# Fitting a nanobody to the strands of an FHA domain

The nanobody in this post covers a patch of β-strands and neighbouring loops on an FHA domain-containing protein from Gammaproteobacteria. The surface offers exposed backbone for hydrogen bonding, aromatic rings to pack against, and acidic side chains. All structures and binding effects described here are computed, not observed in experiments.

The target sequence: MAKFSVYSIGRSAEVDVQLSDSTVSRSHAELLITADGKYYLSDCNSSAGTYVVKGATKTAIKQAYVEQLDSLCFGDYQVTLQQLLSKIEQGSKLAKQLEPSAKDELPSGPVHRDPSSGEIIGDK

The starting nanobody: QVQLVESGGGVVQTGDSLMLSCTVSGHTSGIKLSGWFRQTPRKQREFVAAITSAAGNTIYGNSVKGRFTVSRDNAKNMVYLRMNSLKPEDTAVYFCAVTRGGLDIELTPESIDYWGQGTQVTVSS

Backbone model:
């Protein structure tokens, strides 16, 4: 069973990572942390674009794998991925630092918080 | 709160294609993931496919990867599952599922906040 983390990024109060810059769209971008520990950044058709900065080169992206030391721009808001991850950790629980070797987690049954797993649990 | 209504199930032959639809209505803000699970009578609900709400990234169960495609139409609040190259082993009740979930999403039934009623897909040999 694969686990992953997903973080919405934008100006809206409803996203996971709120950025307070007027060039940032309400729903600007999505950061996916894959089961094998990679960072996948996707632009959500933002008005001002999403960019990765490597050295002197600034590249507009739709979807790209990124690394912790990459600088990212959401519109005019610039932050490294490392800083963004640190901001997530401070403001909310960073679910799991990715563990690429995490064992497969096949569902064993319809599971609620009830410890008596032999009980019939309705899914509707 | 959130209501999910599946349609498109039926009886088909091995090798056929079928498309399931799910209408998502009600209080839909904050949904992070939409997708599909399936269940046979003696087994637990099995993850099939999901799509993220913001970017539309897709995730597939190993048994359906390469044969099934999940998609969505945000304007119509619809989630779809196109199933190609169907096998008798795909016979199941298919459930539309959504979660507002936390930041760490497991692809298990316990992570799902809302379920549809299910639609039967039967694949004859």

Residues are numbered sequentially along each chain, without an antibody numbering scheme. Initially, the binder's CDR3 loop runs along target residues M1 to Y7, CDR2 sits by target E30, Y40 and S42, and CDR1 reaches target F4 and D16. Mutations are always in the binder, and each variant is compared with the parent, the best design so far.

## Around target E30 and D16

Would you expect T52N+A55F to destabilise the complex? Yes, it is predicted to be greatly destabilised. In the parent, CDR2 residues T52 and A55 both pack against target E30 and hydrogen-bond to it, A55 through its backbone. The variant cannot be placed reliably. A phenyl ring may crowd this spot, or asparagine may miss the geometry that threonine provides.

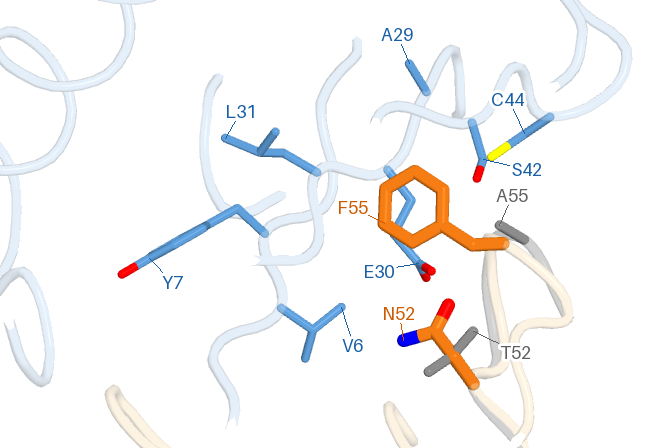
T52N+A55F laid onto the parent's pose near target E30 and S42, with old side chains gray, new ones orange and target residues blue. The close-ups each come from a single predicted structure, whose polar contacts are dashed; the text goes by what most predictions agree on, which may be fewer bonds.

What would you expect from K32Y+N57W? Expect much weaker binding. The parent's K32, in CDR1, forms a salt bridge with target D16, while its N57, in CDR2, hydrogen-bonds to target E30 and S42. No dependable pose emerges, plausibly because the aromatic replacements remove both a positive charge and a compact polar group.

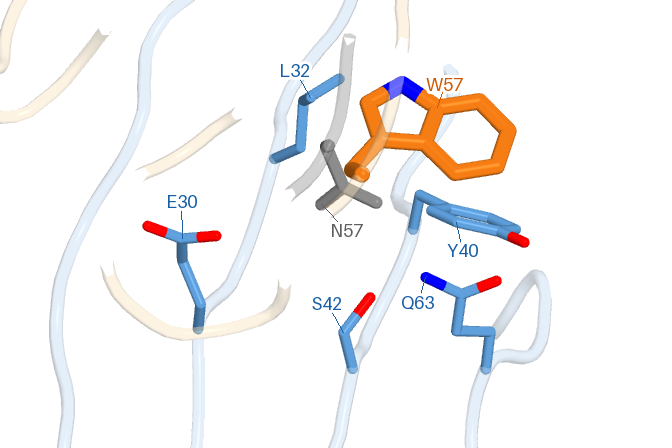
The N57W mutation beside target E30, Y40 and S42.

Does N57Q+I105N strengthen or weaken the complex? The prediction is that it weakens it. Glutamine keeps the amide of binder N57 but extends it by a carbon, while asparagine puts a polar group where CDR3's I105 packs against target F4. Either could be costly, and the new contacts are too uncertain to tell.

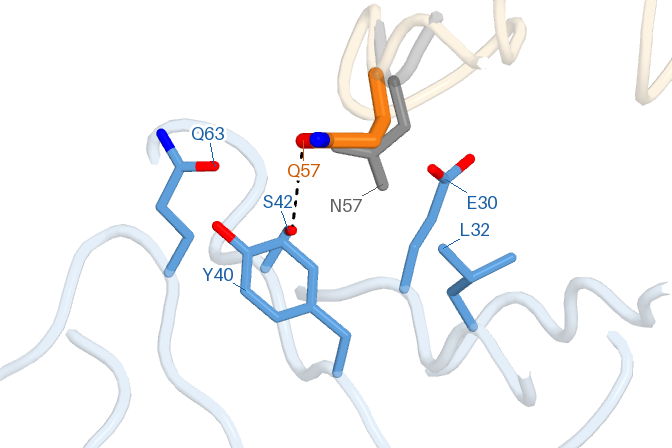
N57Q with target E30, L32, Y40 and S42.

## Along the target's first strand

Is L103F+I105M likely to destabilise the complex? No, predicted stability stays about the same, and the starting design remains the parent. Binder F103 still rests on target Y7 but lacks leucine's backbone hydrogen bond to target S5. Binder M105 keeps the backbone bond and packing with target F4 and also reaches V6. The pose shifts and binder E106 loses its salt bridge to target K3, so gains and losses may cancel.

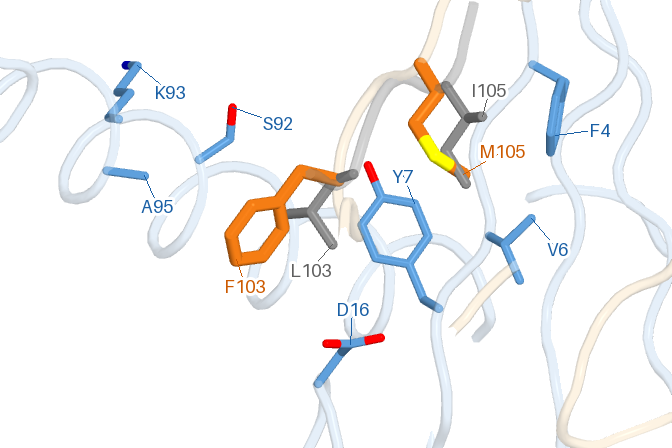
L103F+I105M alongside target F4, V6 and Y7.

What should happen with A54R+L103V? Expect stronger binding, which makes this variant the new parent. In CDR2, R54 trades alanine's contact with target E30 for packing on target S8 and a hydrogen bond to S27. In CDR3, V103 exchanges the bond to target S5 for backbone pairing with V6, and lies against target Y7 and D16. In the shifted pose, binder K32 also bonds to the target's V6 backbone. Arginine's reach and valine's preference for strands could both contribute.

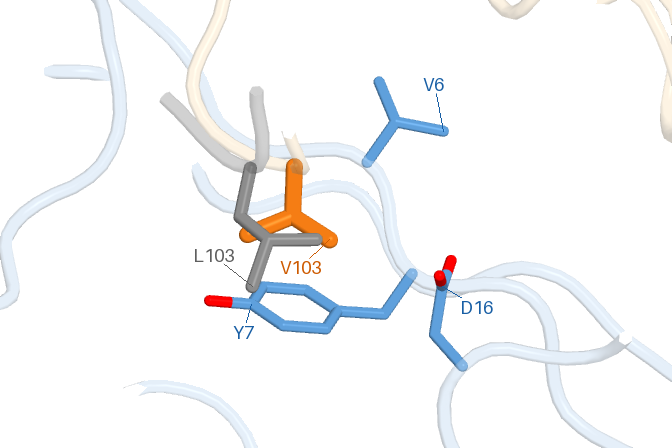
L103V near target V6, Y7 and D16, with the old binder laid onto the new pose.

Does T58W+I105Q make the complex stronger or weaker? Much weaker, according to the prediction. The parent's T58, in CDR2, only grazes target I120, whereas its I105 pairs with the backbone of target F4 and packs against F4 and V6. The variant has no trustworthy pose. Polar glutamine on that hydrophobic patch is a reasonable suspect, though the bulky tryptophan may share the blame.

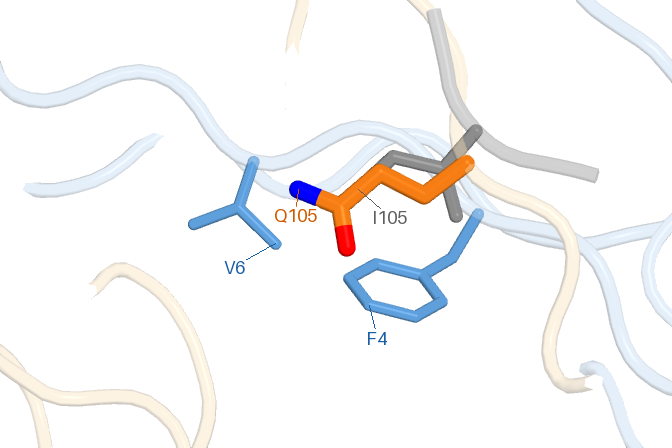
I105Q next to target F4 and V6.

## From target Y40 across to D16

Would you expect N57S+L107W to destabilise the complex? Yes, it is likely destabilised. Binder S57 retains the contacts with target Y40 and S42 but loses asparagine's hydrogen bond to target E30 and its packing on L32, perhaps because serine is too short. In CDR3, W107 keeps leucine's contacts and adds packing on target A2. As the pose shifts, binder F47 meets target A2 and binder I59 meets target L32, apparently without making up the loss.

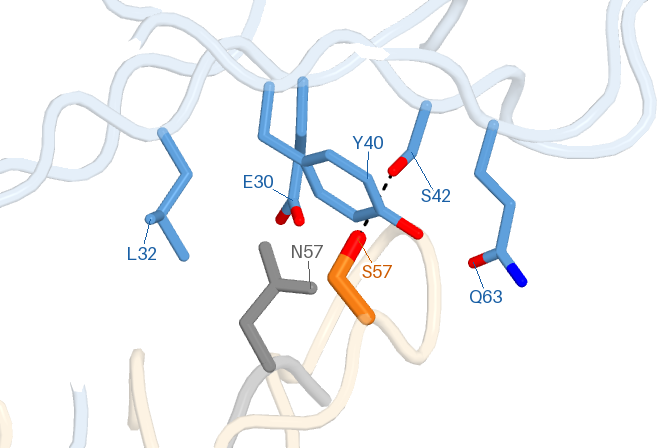
N57S among target E30, L32, Y40 and S42.

What would you expect from K32R alone? Stronger binding is predicted, and the mutation is carried forward. Like lysine, arginine forms a salt bridge with target D16 and a hydrogen bond to the target's V6 backbone. The pose moves, but the unchanged partners do not explain the gain. Arginine's broad guanidinium group may bridge them more comfortably.

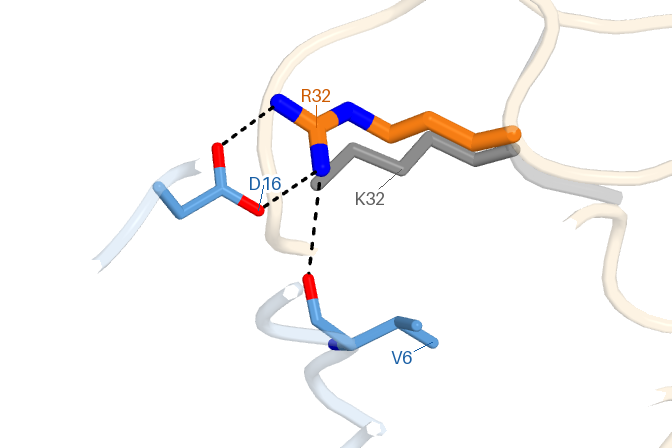
K32R with target V6 and D16.

## Target E30 and the N-terminal residues

Does T52N+E106S strengthen or weaken the complex? It weakens the modelled complex sharply. The parent's T52 hydrogen-bonds to target E30, and its E106, in CDR3, forms a salt bridge with target K3 that neutral serine cannot make. No convincing pose is found. T52N again accompanies a large loss, but it has a companion mutation each time, so its own cost is unknown.

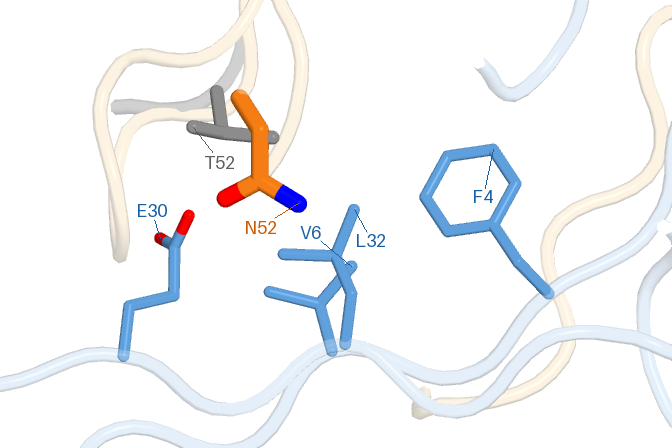
T52N laid onto the parent's pose near target F4, E30 and L32.

Would L33F+L107W destabilise the complex? Yes, probably severely. In the parent, L33 of CDR1 and L107 of CDR3 both lean on target F4, and L107 also pairs with the backbone of target A2. The variant's placement is unresolved. Both replacements are hydrophobic, so the trouble may be too much bulk around the same ring.

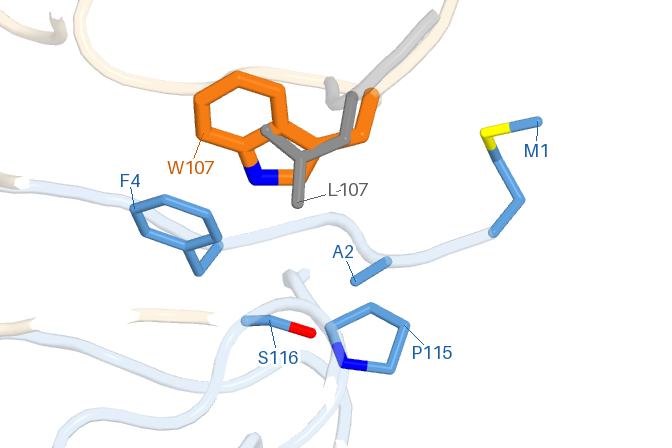
L107W laid onto the parent's pose beside target M1, A2 and F4.

How would you expect L33V+T108I to fare? Expect stronger binding, and both mutations join the parent. Binder V33 still touches target F4, and I108 in CDR3 touches target M1 as threonine did. The pose adjusts, and binder R32 now packs on target V6. The smaller valine may let CDR1 settle closer, or isoleucine may better suit the greasy methionine.

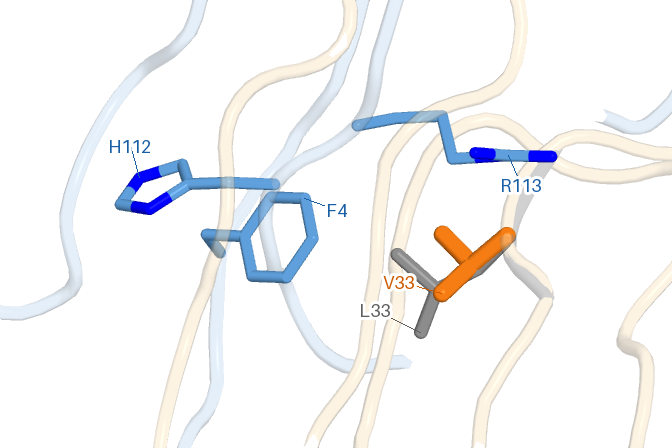
L33V near target F4, H112 and R113, with the old binder laid onto the new pose.

## The rim and its neighbours

Does S53R+G102K strengthen or weaken the complex? It is predicted to strengthen it, and this variant becomes the parent. Neither S53 in CDR2 nor G102 in CDR3 has a lasting contact with the target. Afterwards the pose shifts, but R53 merely brushes target E30 and K102 has no consistent partner. The contacts leave the gain unexplained, although extra positive charge near an acidic surface might help.

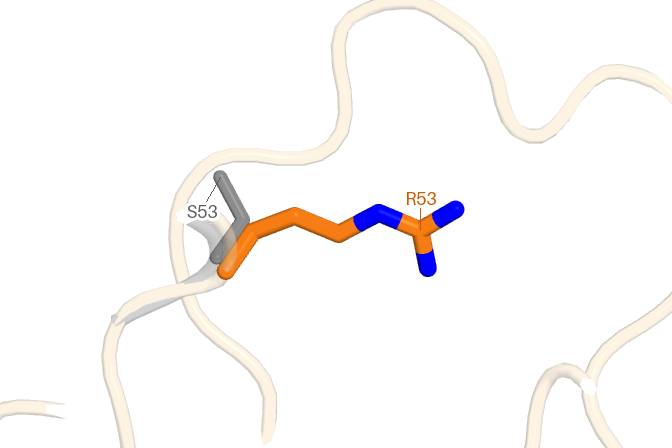
S53R with the old binder laid onto the new pose and no target residue close enough to draw.

Would you expect S29A+R32W to destabilise the complex? Yes, a large loss of stability is predicted. Within CDR1, the parent's S29 makes no persistent target contact, while R32 engages target D16 and V6. The variant yields no reliable pose. Tryptophan cannot form the salt bridge, making it the likelier cause, in keeping with the earlier variant containing K32Y.

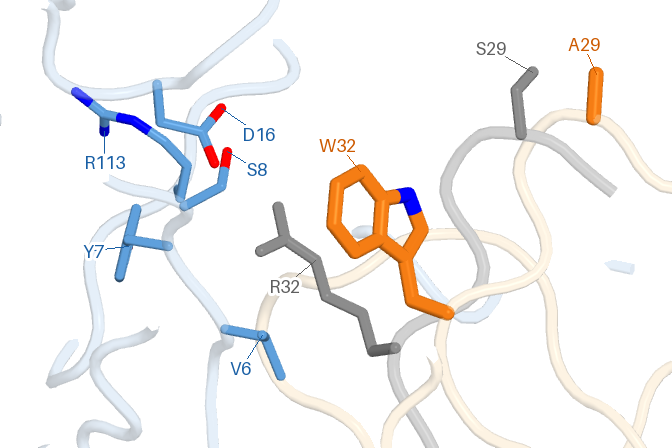
S29A+R32W with target V6, Y7, S8 and D16.

## CDR3 against the target backbone

What would you expect from K102I+V103L? Expect far weaker binding. The backbone pairing with target V6 passes from binder position 103 to the previously unengaged 102, and both new side chains rest on target Y7. Binder R32 loses its bond to target V6, binder I105 loses its packing there, and binder D104 now bonds to target S5 through backbone instead. This suggests that CDR3 slips into a less favourable alignment.

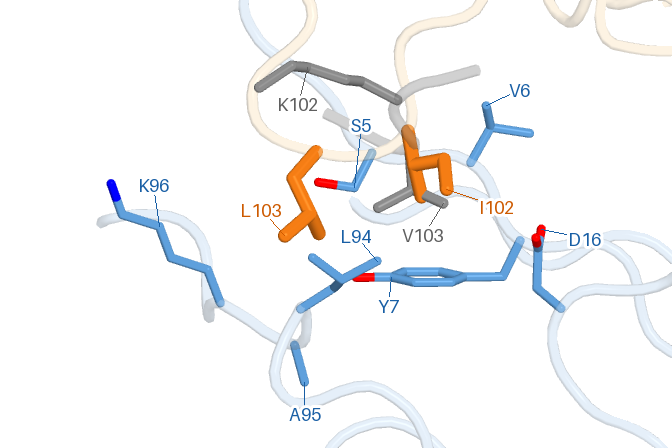
K102I+V103L by target S5, V6 and Y7, with the old binder laid onto the new pose.

Does D104Y+I105T strengthen or weaken the complex? It weakens it greatly in the prediction. Binder Y104 packs on target K3 in place of aspartate's hydrogen bond to target S5. Binder T105 keeps the backbone bond and packing with target F4, but in the shifted pose neither it nor binder R32 packs on target V6. Both the missing hydrogen bond and the thinner hydrophobic cover may matter.

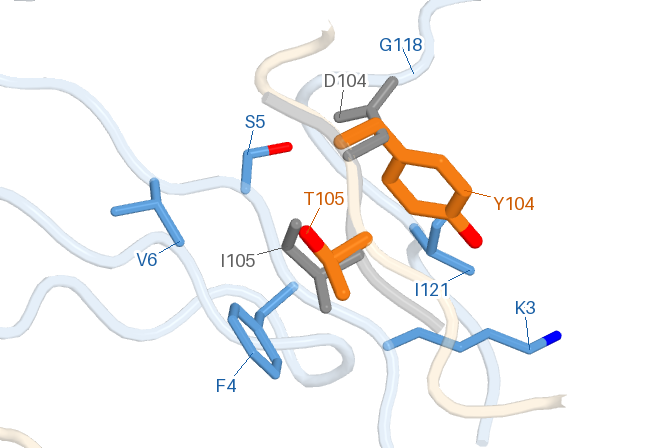
D104Y+I105T along target K3, F4, S5 and V6.

## What this target wants from a binder

The best design overall carries K32R+L33V+S53R+A54R+G102K+L103V+T108I. It is predicted to bind far better than the starting nanobody, with a confidently modelled interface.

Its sequence: QVQLVESGGGVVQTGDSLMLSCTVSGHTSGIRVSGWFRQTPRKQREFVAAITRRAGNTIYGNSVKGRFTVSRDNAKNMVYLRMNSLKPEDTAVYFCAVTRGKVDIELIPESIDYWGQGTQVTVSS

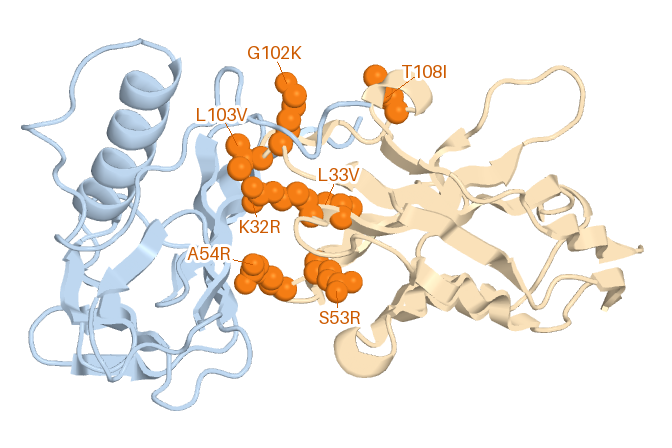
The whole final complex, with the target pale blue, the binder pale orange and side chains that differ from the start as orange spheres.

The predictions favor a CDR3 that pairs with the target backbone, joining binder V103, I105 and L107 to target V6, F4 and A2 respectively. Position 105 appears to need a hydrophobic side chain: the methionine variant holds level, while those with asparagine, glutamine or threonine lose ground, always alongside another mutation. In between, binder D104 and E106 supply acidic partners for target S5 and K3. Around target F4, moderately sized aliphatic residues at binder positions 33, 59 and 107 are preferred.

At target D16, the predictions favor a positive charge at binder position 32, and arginine's advantage over lysine is the only effect isolated by a single mutation. At target E30, they favor keeping the binder's small A55 and compact, polar T52 and N57, with its long R54 reaching towards target S8 and S27. Positive residues at binder positions 53 and 102 may help from the rim.

The changes to avoid, as far as paired mutations can show, are aromatic bulk at binder positions 32, 33, 55, 104 and 107, replacement of T52 or N57, a polar side chain at 105, and anything that pulls CDR3 out of its final backbone pairing.